# A nanobody against a Fur family regulator

The target is a Fur family ferric uptake transcriptional regulator from Phycicoccus.

Target sequence: MNPAVGYLTHLADQEGVTPIHNHEPSFWLRARLVDLHSRWNTGRMLTCRHVLTQPGGVFITALWLPEVMVCTSCAVDALRLPAAADLTCDRCSAPDPKTRAVAVDEQGVIVTFGLCPDCYRREMPA

Starting nanobody, numbered sequentially rather than by an antibody scheme: DVQLVESGGGLVQPGGSLRLSCAASGRTSSIPVTGWFRQAPGKAREFVVAIFDSGVALDAVSLEGRFTISRDNAKNTVYLQINSLRPEDTAVYYCASAGHSRGIRPLSPSYWAYWGQGTLVTVSS

Predicted structure:
């Protein structure tokens, strides 16, 4: 089993984060993932020391804090703020009390973000 | 309000080590993030390392893990241990704190609300 998939299940069970499974990302999400890969490839990011010393581990980042990547034991404190971020959609930037936290597996890195209901529908597979 | 005072800077030789201190005073009981920046002559202020009130530390990948942050909550003091010093580490080192971590770019100095006056580290043979 892919360790990132196992951690997505944990996030769903313990933190209320909804996985968005494997299909072609929307244009919006693709752009966000390209930006993340640029940061990862150039080292313009912050990590917990566990990322630096544990190659092959499961790592997590958030679109509301894209400069930060951490291991699973650091993620709750370093990335997690009250549920669904500050209730602000990461796609449209609108505040919405029904904003929900979601996550994708991007090549073994879990990318989490908050979506209002309208943006959630736009990002879900048809 | 929070006041931050750095200390421990000085002249060191390449390959040496130095420990900087950041003493916080004022409304310190709810500071969620404390970090270190540095500014070399002619360069922009750059992020070095940060620590959350929980003890989780974040390192800049570009600095190769040579910088270690720690905290002593009883003294309201955060420490920066700098190892294997190189001439390019010569800079004024600033302690900074942030009130909250949401919606932020920690690599950007504008995220950080409170700043010390800095302590100079010079690495020269």
């Amino acid at each position: 089993m892919n360790p990132a998939v196992g951690y997505l299940t944990h996030l769903a069970d313990q933190e209320g984060v909804t996985p968005i499974h494997n299909h072609e990302p929307s244009f919006w999400l693709r752009a966000r993932l390209v930006d993340l890969h640029s940061r990862w490839n150039t080292g313009r990011m912050l990590t917990c020391r566990h990322v630096l010393t544990q190659p092959g581990g499961v790592f997590i980042t958030a679109l509301w804090l894209p400069e930060v990547m951490v291991c699973t034991s650091c993620a709750v404190d370093a990335l997690r703020l009250p549920a669904a971020a500050d209730l602000t959609c990461d796609r449209c930037s609108a505040p919405d009390p029904k904003t929900r936290a979601v996550a994708v597996d991007e090549q073994g890195v879990i990318v989490t973000f908050g979506l209002c209901p309208d943006c959630y529908r736009r990002e879900m597979p048809a | 309000d929070v006041q931050l005072v750095e200390s421990g800077g000085g002249l060191v030789q390449p390959g040496g080590s130095l420990r900087l201190s950041c003493a916080a005073s004022g409304r310190t009981s709810s500071i969620p993030v404390t970090g270190w920046f540095r500014q070399a002559p002619g360069k922009a202020r750059e992020f070095v390392v940060a620590i959350f009130d929980s003890g989780v530390a974040l390192d800049a990948v570009s600095l190769e893990g040579r910088f270690t942050i720690s905290r002593d909550n009883a003294k309201n003091t955060v420490y920066l241990q700098i190892n294997s010093l190189r001439p390019e580490d010569t800079a004024v080192y600033y302690c900074a704190s942030a009130g909250h971590s949401r919606g932020i770019r920690p690599l950007s100095p504008s995220y950080w609300a409170y700043w010390g006056q800095g302590t100079l580290v010079t690495v020269s043979s």

None of these binders has been made or assayed; structures and binding outcomes alike are predictions.

## CDR2 and the target helix around D77

The first mutant carries F52Y+S54N+V56H, and its predicted affinity falls relative to the starting design, which remains the parent. In the parent's CDR2, F52 rests on target A78, S54 hydrogen-bonds to target D77, and V56 lies against target C74 and D77. Larger polar side chains may fit poorly along this helix, but the mutant cannot be placed reliably enough to tell.

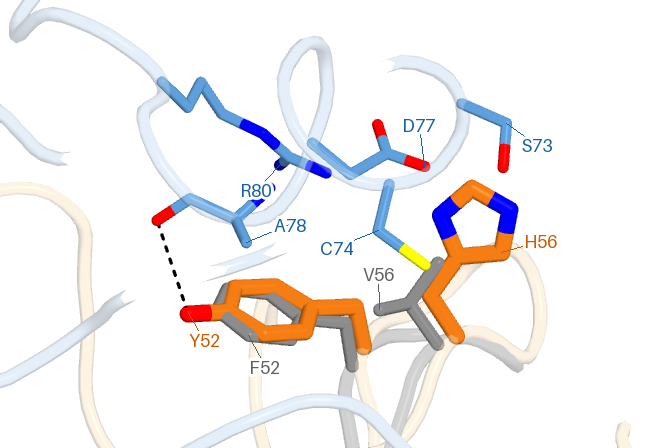
V56H and F52Y beside target C74, D77 and A78, with old side chains in gray, new ones in orange and target residues in blue. In every panel, a dashed line is a polar contact in that particular model; the discussion ignores those that don't recur across predictions.

S54L+P106L reads as a large gain for predicted binding, and this mutant becomes the parent. Binder L54 lies against target D77 and makes a backbone hydrogen bond to it. In CDR3, L106 keeps the proline's contacts with target L46 and L65 and adds a backbone hydrogen bond to target E67. Leucine suits these nonpolar neighbors and has the backbone NH that proline lacks, a plausible advantage, although the two substitutions are not separated here.

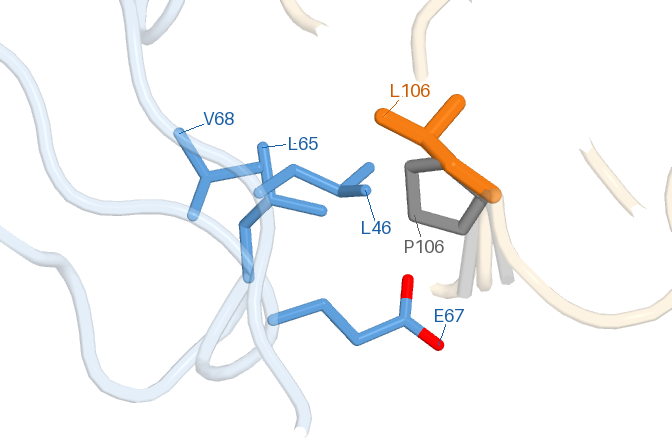
P106L among target L46, L65, E67 and V68.

If I31L+G55Q+D59E+R105Y goes ahead, the parent is expected to remain the better binder. Binder E59 preserves the aspartate's backbone bond to target T47 and salt bridge with target R49. However, binder L31 leaves target R80 through P82, Q55 loses the glycine's backbone bond to target D77, and Y105 loses the arginine's bond to the target W64 backbone. Any of these losses could contribute.

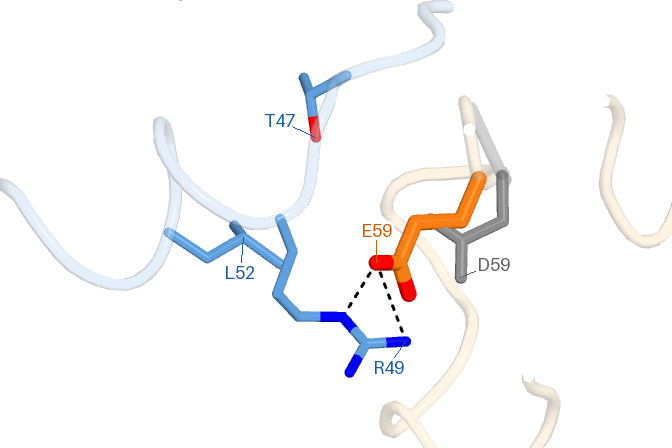
D59E near target T47, R49 and L52.

With S30L+L54A+G55A+L107V, the binder is predicted to hold the target far less avidly. In the parent, S30 only grazes target P82, but L54 and G55 make backbone bonds to target D77, and L107 contacts target L46 and E67. Trimming two leucines and restricting a glycine could disturb both patches, though no dependable model of the complex confirms this.

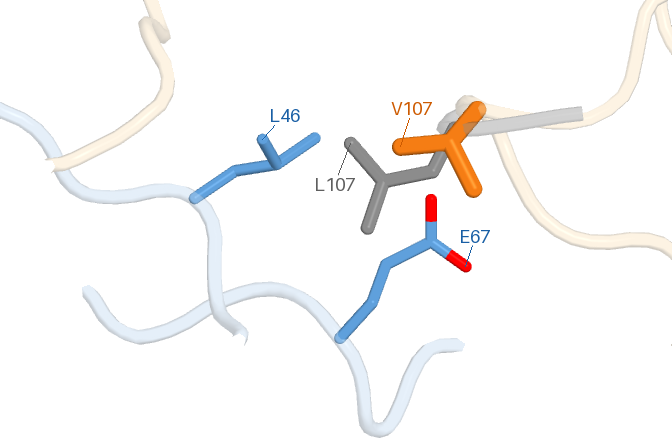
L107V beside target L46 and E67.

## CDR3 and the target loop from W64 to E67

The mutant P32F+H100P+R105L has lower computed affinity than the parent. Binder H100 had touched target W64 and hydrogen-bonded to the target A78 backbone; proline, which cannot donate such a bond, meets target P82 instead. Binder L105 keeps only target E67 of the arginine's partners, while F32, at a previously unengaged position, just brushes target R80.

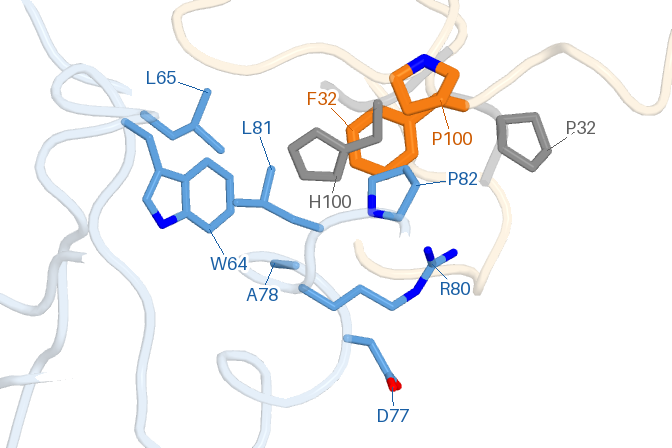
H100P and P32F near target W64, A78, R80 and P82.

L54S+H100P amounts to a loss for predicted binding. Binder S54 still touches and hydrogen-bonds to target D77, whereas P100 again exchanges target W64 and A78 for P82. Two weaker predictions now share this proline, which casts suspicion on it without isolating its effect.

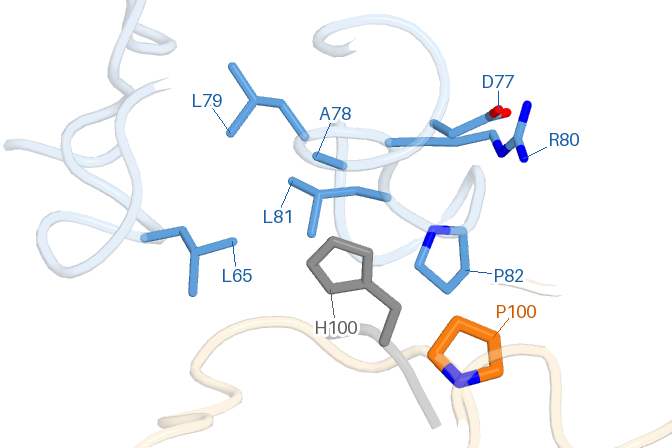
H100P alongside target L65 and D77 through P82.

Should L54D+G55H+R102D+L106H be introduced, the parent is predicted to be the better binder by far. No reliable complex emerges, but the parent suggests reasons. Its R102 forms a salt bridge with target D90 and its L54 touches target D77, so each new aspartate would face a like charge. Binder H106 would also bring a polar ring against target L46 and L65.

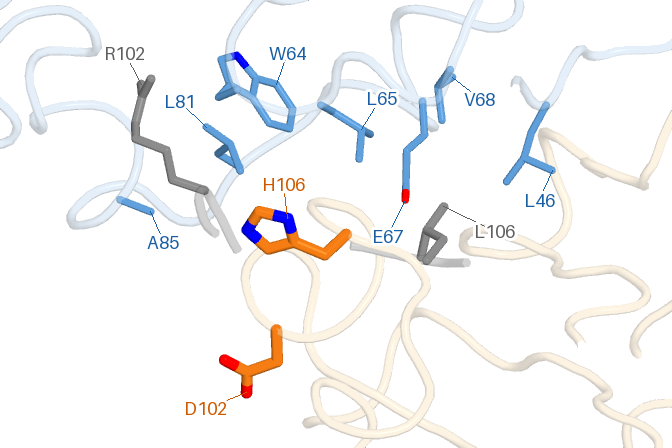
R102D and L106H, overlaid on the parent's pose, near target L46, W64, L65 and L81.

With L54S+R105L, the binder is expected to bind about as before, and the parent is kept. Binder S54 stays against target D77. Binder L105 gives up the arginine's bond to target W64 and contact with target P66, while binder G103 gains a backbone bond to W64, perhaps in compensation. Neither L54 nor R105 of the binder appears indispensable, which hints that P106L mattered in the earlier gain.

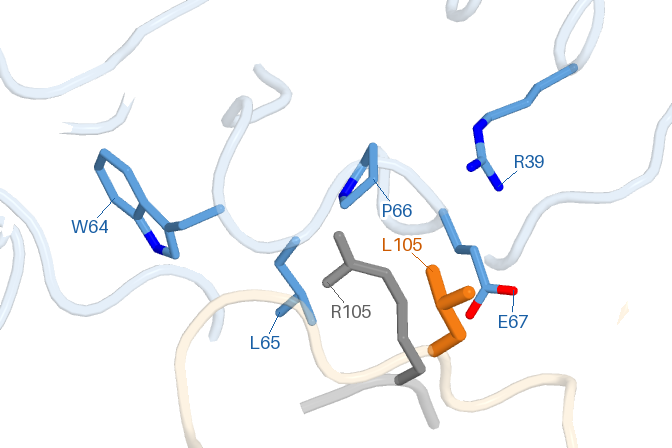
R105L near target R39 and W64 through E67.

Placing I31V+R105N on the binder lowers its modelled affinity. The shorter V31 loses the isoleucine's contacts with target R80 through P82. Binder N105 scarcely reaches target E67, and binder L107 loses its backbone bond to that residue. Asparagine may be too short and polar to lie along target P66 and E67 as arginine does.

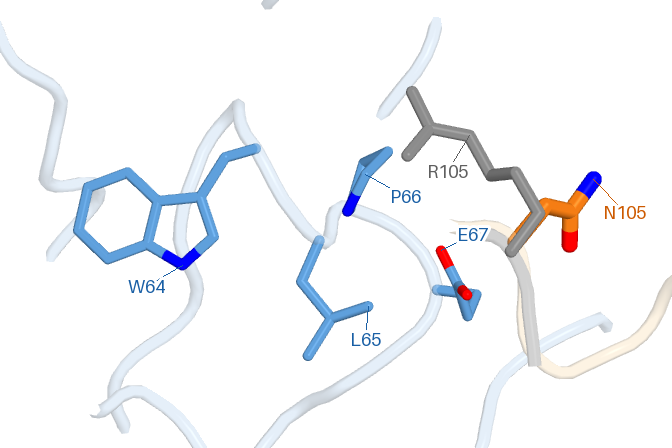
R105N beside target W64, L65, P66 and E67.

F52Y+D59N+L107W comes out as a heavy loss for predicted binding. Binder Y52 retains target A78, but N59, while keeping its backbone bond to target T47, forfeits the salt bridge with target R49. Binder W107 loses the leucine's contact with target L46 and backbone bond to target E67, suggesting that the indole is too bulky there.

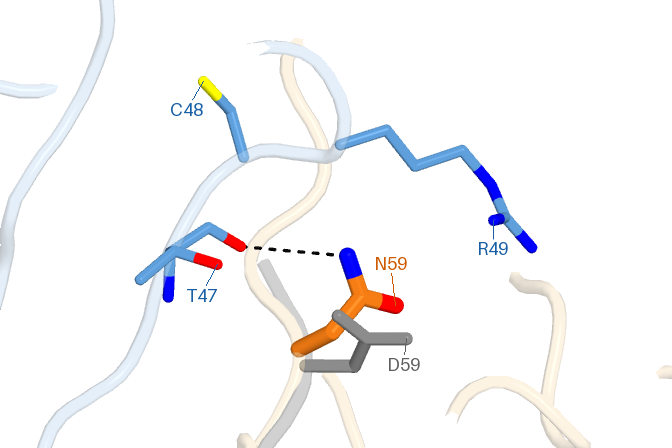
D59N beside target T47, C48 and R49.

If G103L+I104L+R105L goes ahead, the parent is predicted to be outperformed, so this mutant takes its place. Binder L103 covers target W64 and P66, where glycine made no lasting contact. Binder L104 pairs backbone to backbone with target W64, whereas isoleucine only grazed target L65, and binder L105 holds on to target P66 and E67. Nonpolar coverage and backbone pairing probably work together, outweighing the contacts binder I31 loses with target R80 and P82.

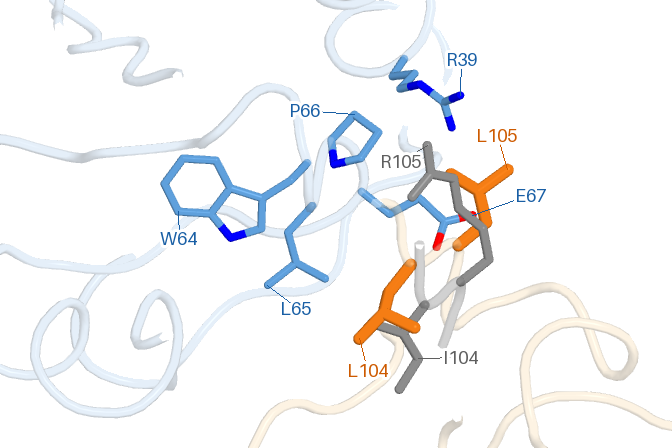
R105L and I104L near target R39 and W64 through E67.

## The surface spanning target L46, L65 and A78

With L54S+A57P, the binder may well bind less avidly than its new parent, according to the prediction. Binder S54 still touches target D77 but lacks the leucine's reach to target R80, and P57, like alanine, only skims target T47 and C48. Binder residues 53 to 56 all lose their backbone bonds to target D77, a cost that new backbone pairing with target M45 and T47 apparently does not repay.

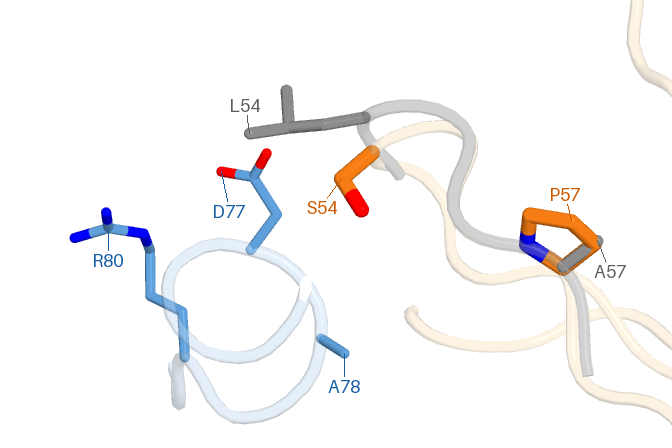
L54S and A57P with target D77, A78 and R80.

The mutant L58F+D59Y+L103R shows a steep drop in computed affinity. Binder F58 reaches more of the target than leucine did, adding C48, V70 and A78, while binder Y59 loses the aspartate's already faint contacts. Binder R103 leaves target W64 and P66 and, despite a salt bridge with target D35, sits close to target R32 and R39. Lost packing and charge repulsion are a plausible explanation.

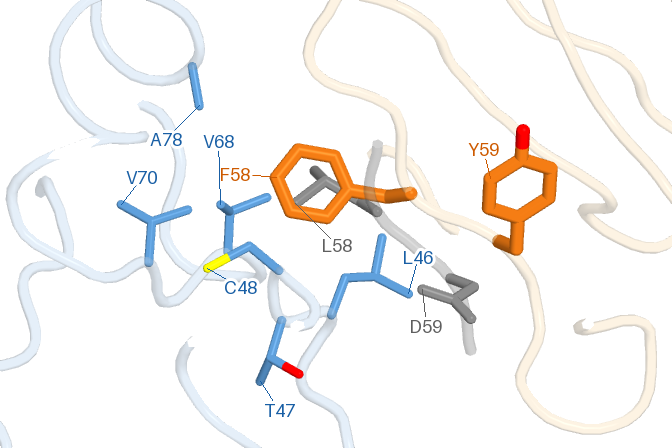
L58F and D59Y near target L46, T47, V68 and V70.

F52H+L58F+L106I is, by prediction, a major loss for binding. In the parent, F52, L58 and L106 together cover a nonpolar surface that includes target L46, L65, V68 and A78. A more polar ring, extra bulk and altered branching could each spoil the fit, but the mutant's placement is too uncertain to say which does.

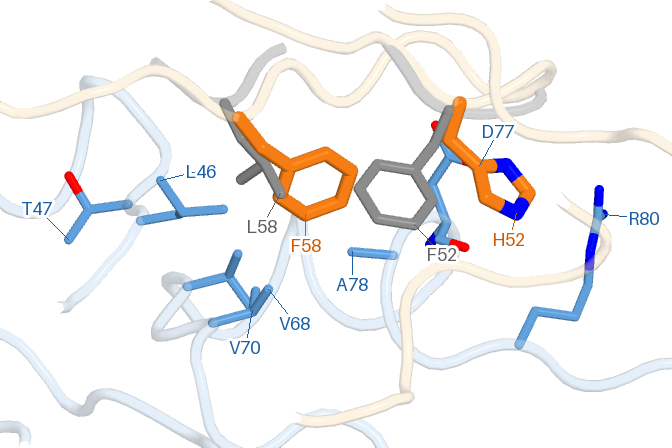
F52H and L58F, overlaid on the parent's pose, near target L46, V68 and A78.

If F52Y+G55A+L58M+L106V is made, the parent is expected to bind far better. The same three nonpolar positions change, along with the glycine whose backbone bonds to target D77. The mutant has no trustworthy bound structure, so it is only an inference that this surface demands a particular shape as well as hydrophobicity.

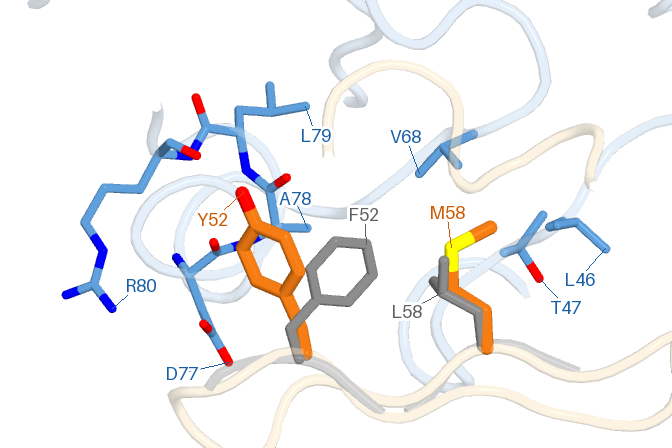
L58M and F52Y, overlaid on the parent's pose, near target L46, V68, D77 and A78.

With F52W+L54F+L103I, the modelled binder holds the target much less avidly, and again finds no well-defined position. Larger rings may crowd target D77 and A78, where the parent's F52 and L54 sit. Isoleucine, branching nearer the backbone, may also fail to reproduce leucine's fit on target W64 and P66.

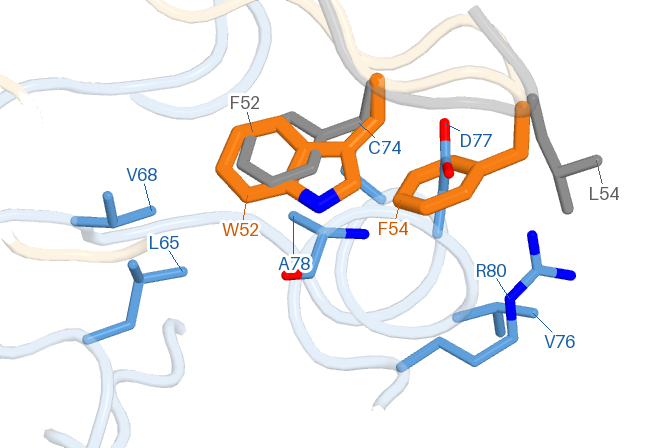
F52W and L54F, overlaid on the parent's pose, near target L65, D77, A78 and R80.

## The rim from target R80 to D90

The mutant P32F+L54S+A57P+S101R has higher predicted affinity and becomes the parent. In CDR1, F32 lies against target W64 and R80, while in CDR3, R101 lightly touches target W64 and D86; neither position had a steady contact before. Because L54S+A57P alone was unfavorable in the same parent, the gain traces to adding P32F+S101R. The phenyl ring, suited to indole and guanidinium neighbors, looks the likelier contributor. Its value may depend on context, since it hardly engaged in the earlier mutant containing H100P.

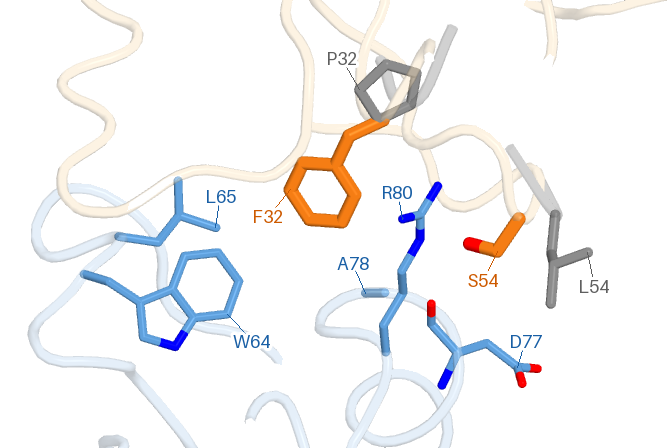
L54S and P32F near target W64, D77, A78 and R80.

D53W+R102Y registers as a large loss for predicted binding. Binder D53 had formed a salt bridge with target R80, and tryptophan makes no stable contact in its place. Binder Y102 keeps the arginine's contact with target T88 and adds target D90 and S93, but removes a positive charge beside an acidic loop. Either lost charge could outweigh the added packing.

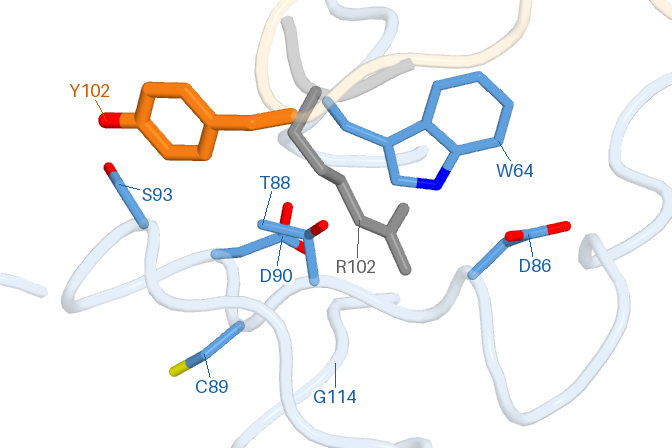
R102Y near target D86, T88, D90 and S93.

## The interface as a whole

The best design carries P32F+A57P+S101R+G103L+I104L+R105L+P106L, with position 54 back at serine. It is predicted to bind far better than the starting nanobody, and its interface is modelled with confidence.

Final sequence: DVQLVESGGGLVQPGGSLRLSCAASGRTSSIFVTGWFRQAPGKAREFVVAIFDSGVPLDAVSLEGRFTISRDNAKNTVYLQINSLRPEDTAVYYCASAGHRRLLLLLSPSYWAYWGQGTLVTVSS

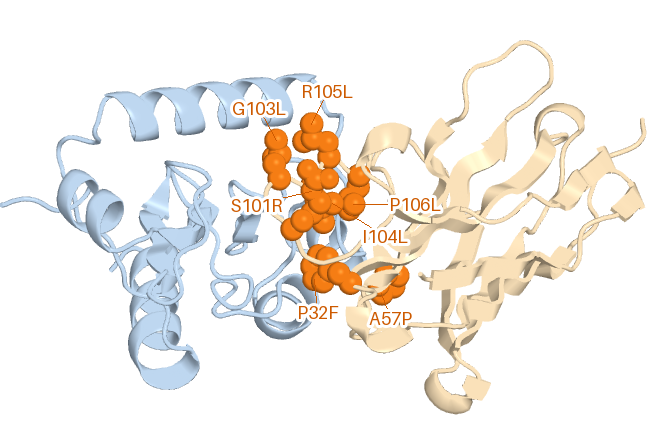
The final complex, with the target in pale blue, the binder in pale orange and side chains that differ from the start as orange spheres.

The predictions favor a binder that lays nonpolar side chains along the target loop from W64 to E67 and fastens them with backbone hydrogen bonds. Leucines at binder positions 103 to 107 do this, with L104 bonding to target W64, and L106 and L107 to target E67. Beside them, binder F47, F52, V56 and L58 cover the surface running from target L46 to A78. At the rim, the favored arrangement has an aromatic ring at binder position 32 and histidine at 100 against target W64 and R80, with aspartate at 53 paired to that arginine. Binder position 54 accepts serine or leucine, depending on its surroundings.

Because substitutions came in groups, the warnings apply most firmly to combinations. The predictions disfavor those that reshape binder F52, L58, L106 or L107, put proline at 100, or remove the charges at 53 and 102. They also argue against adding acids near target D77 and D90, or arginine at binder position 103, near target R32 and R39.